Student: The target is a DUF721 domain-containing protein from Candidatus Curtissbacteria. Its site is mostly helical, with neighbouring strand and loop residues, and the binder is an antibody Fv, numbered sequentially along each chain.

Target: MFTRIGSILKTTPGGRRNSGSFLALQVRQAAKGILDKILNDYPEDFAKKVKVKTFKGGVLTVVAPQLMSAELHMRSSGLKKDINKVLGNKLVNGIRFKSS

Starting design: VH: EVQLVQSGAELKKPGESLKISCKASGYNFTDYFMVWVRQMPGEGLEWMGSIFPGESIKRYSLSFEGRVTFSVDKSTTTAYLQWSSLKVSDSAIYYCARGPNPYSDDPEFDPWGQGTLVTVSS VL: DIVMTQSPSSLSASVGDRVTITCRASQSVGSSLNWYQQKPGKAPKVLIYAADDLASGIPSRFSGSGSGSHFTLTISSLQPEDFATYYCQELGSGSAYTFGQGTKVEIK

Computed backbone of the complex, before any changes:
């Protein structure tokens, strides 16, 4: 549920506001929260290289070192579920991992 | 129908090489990881590693790095698991399974191949 | 590496019984946990993915619950075809993607 942002997103379809930018920020913040919990078990110099970059078209883009990217790929179903739970809606349909 | 069909059982001696196959059909081979899993006789399941045919991404578990090689042939949609020198302790059933596609709701490790029994004895 | 512990290691049950199998992870895996059924001589088959999502073609008597480090697989009314070994698997962290040691469900 988008209690803080939802009213903004629905009210100005032709208003030239990029309503997707508020949604994308909320999704990226939720994703960062979930990833930070995972990264607590990793050395800080690895953890800080994991970045949530964009959310567009239902796809979240995460940049990470190749080893971390491969690990996160393997758990993508659980990651999507955890992020969507925080958001209260099924907004994330895919996660793209790119190597840094 | 998504299927993974593995090559048949192997009886080998220590020191011999071996390459077993996993033929995929019914889905876009380059969109999903392929994973390999070992099951020792009478024991549970152990992830060996994965390969992503769409890019040059391979990942081996620590236990198998240097012991096995993964490869693919995109033209035949076939994944391979290979040993350069088998040991008796390599005797097990080896499964392939379709791994994740991050843009899909398909479960990880679904489907599985039927398994390839490898017996290494002197 | 994450240690995955299933309970019980084996159980005997009758057709129609409610069966509960638990899986504990030594550290949090979020929702990144799968359940599998394996019958003798056959490949494992995914039952549940992402902790509680029922895989396609799996009967609704199977359900998963939990998150973090405690997970449960439930069979609401055991059928003759459900006598098998069940495994959990974490996909939460580490290089191993560790399976639990298995729970064998046998006919009483």
């Amino acid at each position: 549920m988008f209690t803080r942002i939802g009213s903004i997103l629905k009210t100005t379809p032709g208003g030239r506001r990029n309503s997707g930018s508020f949604l994308a920020l909320q999704v990226r913040q939720a994703a960062k929260g979930i990833l930070d919990k995972i990264l607590n078990d990793y050395p800080e110099d690895f953890a800080k290289k994991v970045k949530v970059k964009t959310f567009k078209g239902g796809v979240l883009t995460v940049v990470a070192p190749q080893l971390m990217s491969a690990e996160l790929h393997m758990r993508s179903s659980g990651l999507k579920k955890d992020i969507n739970k925080v958001l209260g809606n099924k907004l994330v349909n895919g996660i793209r991992f790119k190597s840094s | 129908e998504v299927q993974l069909v593995q090559s048949g059982a192997e009886l080998k001696k220590p020191g011999e090489s071996l390459k077993i196959s996993c033929k995929a059909s019914g889905y876009n081979f380059t969109d999903y990881f392929m994973v390999w899993v070992r099951q020792m006789p009478g024991e549970g399941l152990e992830w060996m590693g994965s390969i992503f045919p769409g890019e040059s991404i391979k990942r081996y578990s620590l236990s198998f790095e240097g012991r096995v090689t993964f490869s693919v042939d995109k033209s035949t949609t076939t994944a391979y698991l290979q040993w350069s020198s088998l040991k008796v302790s390599d005797s097990a059933i080896y499964y392939c399974a379709r791994g994740p596609n991050p843009y899909s709701d398909d479960p990880e490790f679904d489907p599985w191949g039927q398994g390839t029994l490898v017996t290494v004895s002197s | 590496d994450i240690v995955m512990t299933q309970s019980p290691s084996s159980l005997s049950a009758s057709v129609g019984d409610r069966v509960t199998i638990t899986c504990r992870a030594s550290q949090s895996v979020g929702s990144s946990l799968n359940w599998y059924q394996q019958k003798p001589g056959k490949a494992p088959k995914v039952l549940i993915y992402a902790a509680d999502d029922l895989a396609s073609g799996i009967p609704s008597r199977f359900s998963g619950s939990g998150s973090g480090s405690h997970f449960t697989l439930t069979i609401s009314s055991l059928q003759p075809e459900d006598f098998a070994t069940y495994y959990c698997q974490e996909l939460g962290s580490g290089s191993a993607y560790t399976f639990g040691q298995g729970t064998k469900v046998e006919i009483k």

How do they meet?

Tutor: All structures and outcomes here are computed, with no experimental confirmation. The heavy chain covers target His73 and Met74 and reaches the strand around Ile95. The light chain faces target Arg75, Lys81, Asp82 and Lys85.

Student: Briefly, what does light S31I do to binding?

Tutor: It impairs predicted binding. Light Ser31, in CDR-L1, rests against target Lys81 and hydrogen bonds to Asp82 and Lys85. Isoleucine has no hydroxyl to offer these charged partners, a likely reason the mutant cannot be placed reliably.

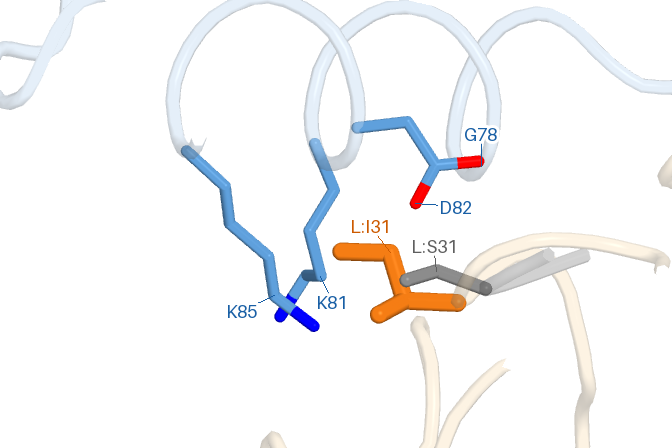
Light S31I overlaid on the earlier pose near target Gly78, Lys81, Asp82 and Lys85, with the old side chain gray, the new one orange and target residues blue. Here and below, any dashes link polar atoms that lie close in one sampled model; only those that persist from model to model count as bonds in the text.

Student: Could light G92K give the binder a tighter hold?

Tutor: No, the modelled hold is looser. Light Gly92, in CDR-L3, hydrogen bonds through its backbone to target Arg75. The mutant's contacts are uncertain, but a long, positive lysine may crowd or repel that arginine.

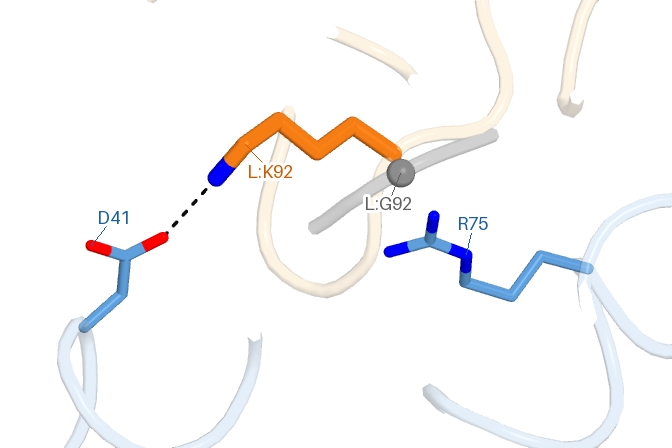
Light G92K with target Asp41 and Arg75.

Student: With heavy E108W, does the binder become less sticky?

Tutor: Yes, far less sticky in the prediction. Heavy Glu108, in CDR-H3, hydrogen bonds to both the backbone and side chain of target Ser77. No dependable arrangement emerges with tryptophan, whose bulky ring probably cannot replace the carboxylate as an acceptor.

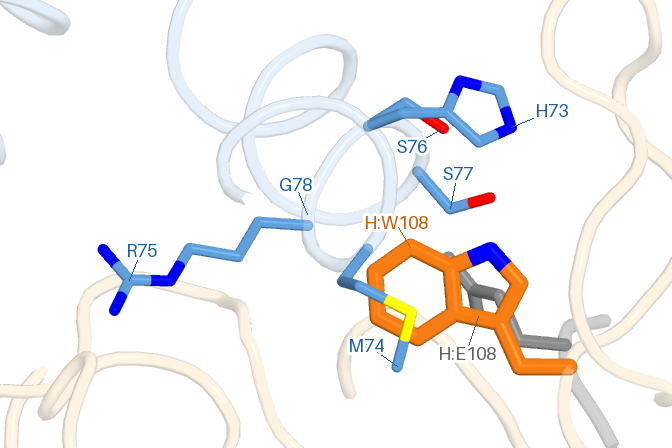
Heavy E108W with target His73 through Gly78.

Student: Suppose someone swaps in light L91Y. Is that an upgrade?

Tutor: No, a large predicted downgrade. Light Leu91, in CDR-L3, makes another backbone hydrogen bond to target Arg75. The mutant's placement is unresolved, so I can only infer that the larger ring disturbs the loop presenting that backbone.

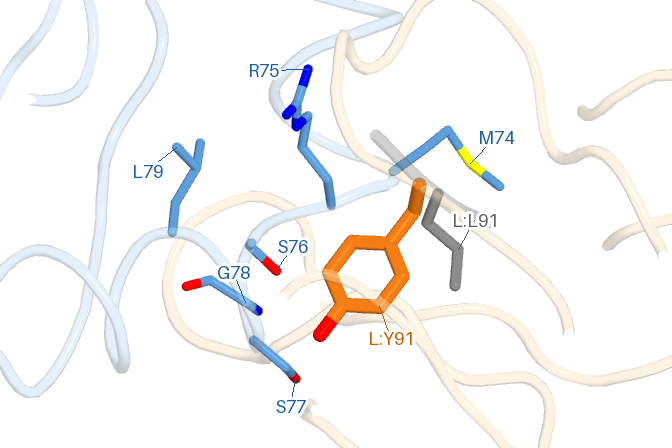
Light L91Y overlaid on the earlier pose, with target Met74 through Leu79.

Student: Would you expect light L91E to loosen the hold?

Tutor: Yes, the computed hold loosens greatly. Glutamate might seem a natural partner for target Arg75, but the original bond comes from the backbone, and no trustworthy complex appears. With tyrosine also failing, leucine's shape and nonpolar character seem to matter.

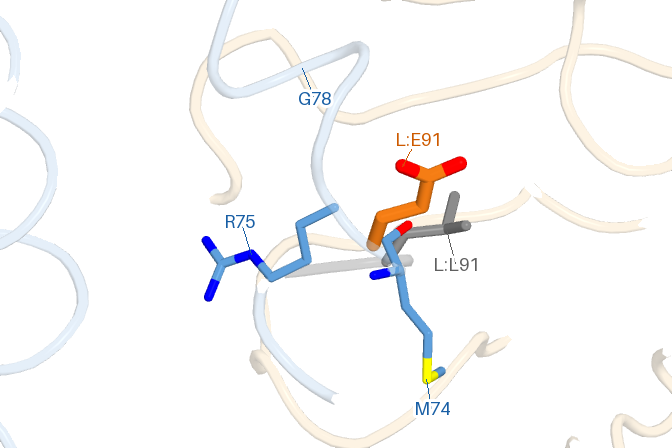
Light L91E with target Met74, Arg75 and Gly78.

Student: Briefly, light D52K and binding?

Tutor: It is predicted to impair it severely. Light Asp52, in CDR-L2, forms a salt bridge with target Lys81. Reversing the charge presumably turns attraction into repulsion, though the new geometry is uncertain.

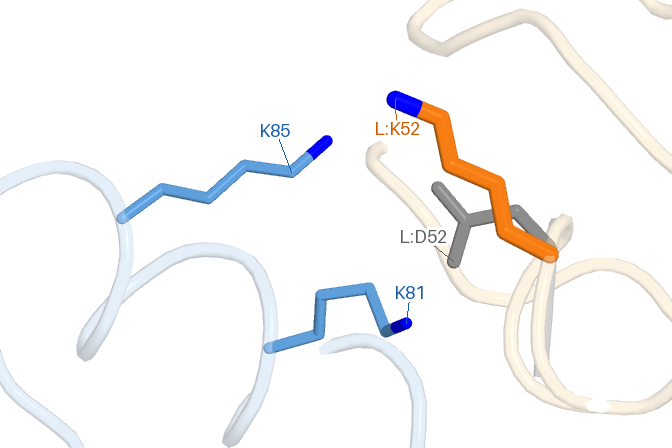
Light D52K overlaid on the earlier pose, with target Lys81 and Lys85.

Student: Could light G92A give a tighter hold?

Tutor: Yes, a tighter predicted hold, and this becomes the running best. Light Ala92 keeps the backbone bond to target Arg75, and light Ser32 gains a hydrogen bond to the same arginine. A methyl group may steady the loop without lysine's bulk or charge.

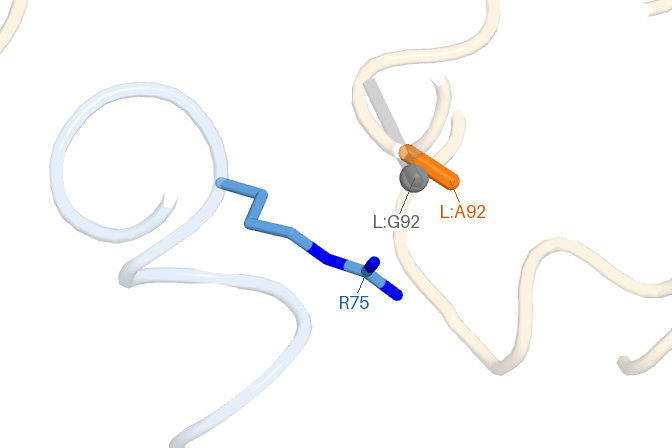
Light G92A with target Arg75.

Student: With heavy F109Q added, does the binder become less sticky?

Tutor: Yes, less sticky as modelled. Heavy Phe109, in CDR-H3, lies against target Met74, whereas glutamine only grazes it. Methionine's nonpolar side chain probably prefers an aromatic face to a polar amide.

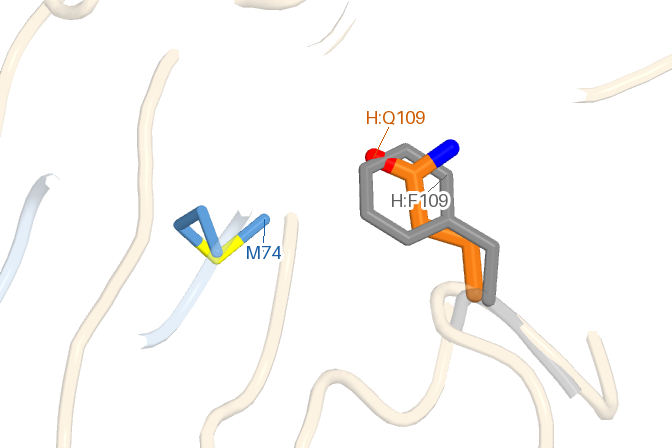
Heavy F109Q with target Met74.

Student: Suppose the swap is heavy P100E. An upgrade?

Tutor: No, a steep computed downgrade. Heavy Pro100, in CDR-H3, sits against target His73 and Met74. The mutant has no credible placement. Glutamate may both relax the loop and bring a charge into a closely packed patch.

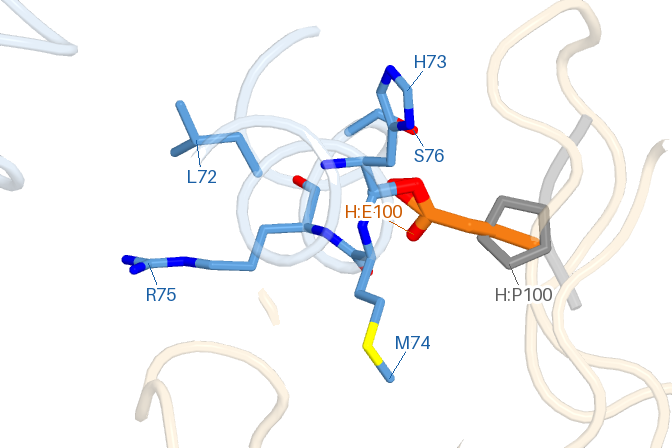
Heavy P100E with target Leu72 through Ser76.

Student: Would you expect light D52W to loosen the hold?

Tutor: Yes, it is expected to loosen sharply. Tryptophan cannot make aspartate's salt bridge to target Lys81, and its own contacts are unresolved. Since a neutral replacement fails as well as a positive one, losing the acid may be the shared cause.

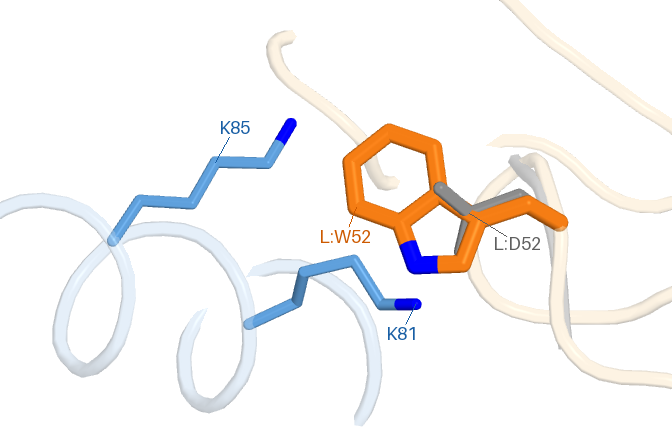
Light D52W overlaid on the earlier pose, with target Lys81 and Lys85.

Student: In short, how does light S32D affect binding?

Tutor: It badly impairs modelled binding. Light Ser32, in CDR-L1, hydrogen bonds to target Arg75 in the running best. Aspartate offers a complementary charge, yet yields no reliable complex. Perhaps only something as small as serine fits here.

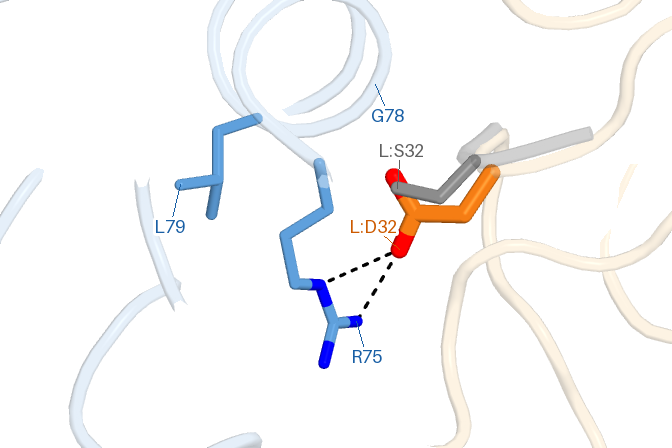
Light S32D with target Arg75, Gly78 and Leu79.

Student: Could heavy F33V tighten the hold?

Tutor: Yes, the predicted hold is far tighter, and the swap joins light G92A in the running best. Heavy Phe33, in CDR-H1, touches target Ala70, His73 and Met74. Valine keeps only the last two, and heavy Asp105 loses its salt bridge to target Lys80. These losses do not explain the gain, though a smaller side chain might let its neighbours settle better.

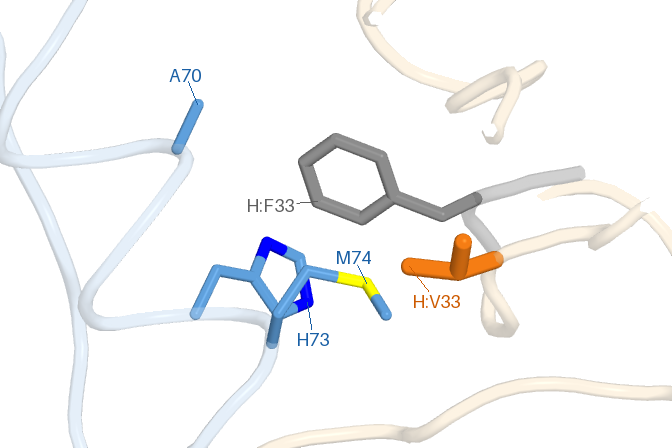
Heavy F33V with target Ala70, His73 and Met74.

Student: Does light V29E make the binder less sticky?

Tutor: Yes, much less sticky by prediction. In the running best, light Val29 of CDR-L1 makes a backbone hydrogen bond to target Arg75. This position often points inward to support the loop, so a charge could distort it, but the mutant's structure is too uncertain to tell.

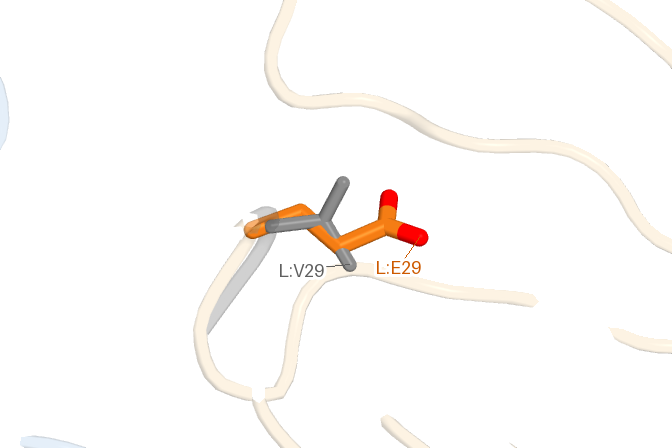
Light V29E, with no target residue close enough to be drawn.

Student: Suppose someone swaps in heavy Y103L. Would that be an upgrade?

Tutor: Yes, a computed upgrade, carried into the running best. Heavy Tyr103, in CDR-H3, touches target Arg96 and hydrogen bonds to it. Leucine gives up that bond but lies along Gly94, Ile95 and Arg96, while heavy Pro102 gains packing against target Ile95. A broader fit along the strand apparently outweighs the lost bond.

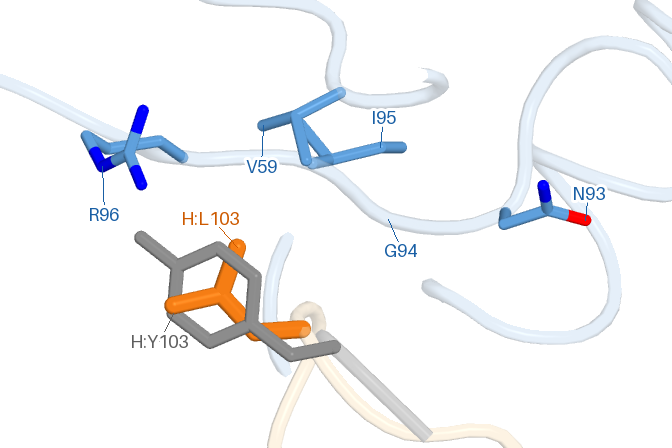
Heavy Y103L with target Val59 and Asn93 through Arg96.

Student: Would you expect light S32Q to loosen the hold?

Tutor: Yes, the modelled hold loosens greatly. Glutamine keeps the hydrogen bond to target Arg75 and adds packing against Arg75 and Gly78, and heavy Val33 regains a contact with target His73 that the running best lacks. However, heavy Phe52 leaves target Ala70, and heavy Arg59 loses both its contact with target Leu67 and its salt bridge to Glu71. The longer side chain may shift the whole binder, so a local gain costs contacts elsewhere.

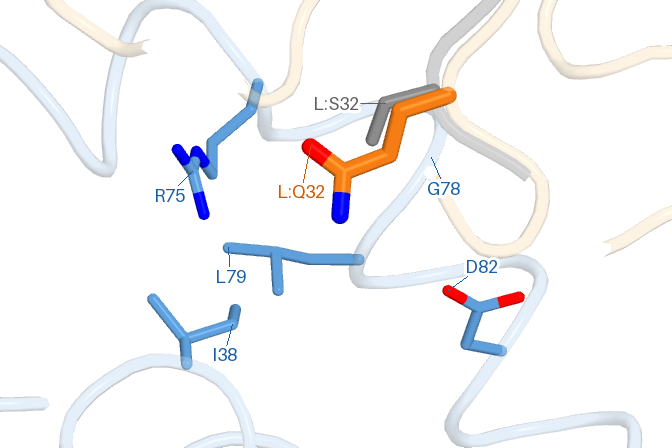
Light S32Q with target Ile38, Arg75, Gly78, Leu79 and Asp82.

Student: Briefly, light G30P and binding?

Tutor: Essentially no predicted effect, so the running best keeps glycine. Light Gly30, in CDR-L1, only brushes target Asp82, and proline merely skims Arg75 and Asp82. Neither seems to contribute much.

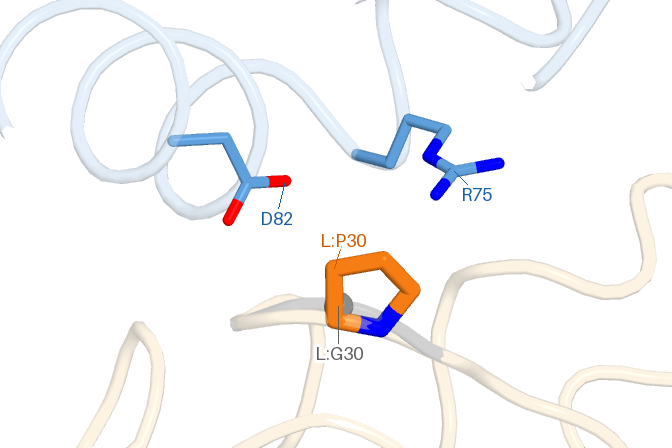
Light G30P with target Arg75 and Asp82.

Student: Which design is best overall?

Tutor: The one carrying light G92A + heavy F33V + heavy Y103L. It is predicted to bind far better than the start, with a confidently modelled interface.

Final design: VH: EVQLVQSGAELKKPGESLKISCKASGYNFTDYVMVWVRQMPGEGLEWMGSIFPGESIKRYSLSFEGRVTFSVDKSTTTAYLQWSSLKVSDSAIYYCARGPNPLSDDPEFDPWGQGTLVTVSS VL: DIVMTQSPSSLSASVGDRVTITCRASQSVGSSLNWYQQKPGKAPKVLIYAADDLASGIPSRFSGSGSGSHFTLTISSLQPEDFATYYCQELASGSAYTFGQGTKVEIK

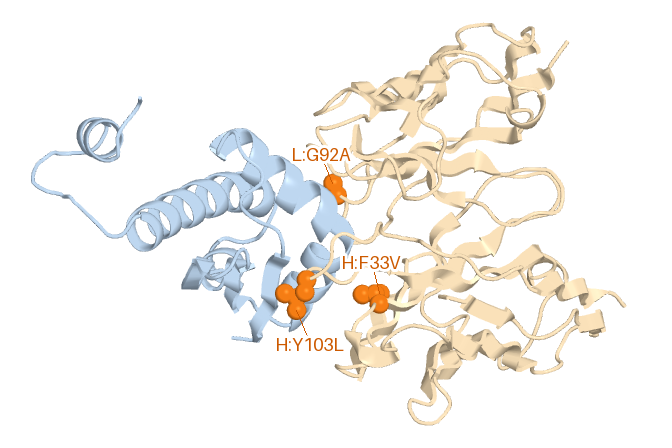
The final complex, with the target pale blue, the binder pale orange and the side chains that differ from the start as orange spheres.

Student: So what does this target want from a binder?

Tutor: The predictions favor nonpolar packing around target His73 and Met74, including heavy Pro100 and Phe109, with valine preferred to phenylalanine at heavy position 33. Along the strand at target Ile95, they favor heavy Leu103 beside Pro102, which makes a backbone hydrogen bond there.

Around that core, they favor specific polar partners: heavy Glu108 for target Ser77, light Asp52 for target Lys81, and light Ser31 for target Asp82 and Lys85. Near target Arg75, they favor small residues, light Ser32 and Ala92, along with nonpolar light Val29 and Leu91.

They argue against putting polar side chains in place of the core's packing residues, trading those polar partners for hydrophobic bulk or an opposite charge, and crowding target Arg75. Its positive charge alone is a poor guide, since acids at light positions 29, 32 and 91 all sharply weaken predicted binding.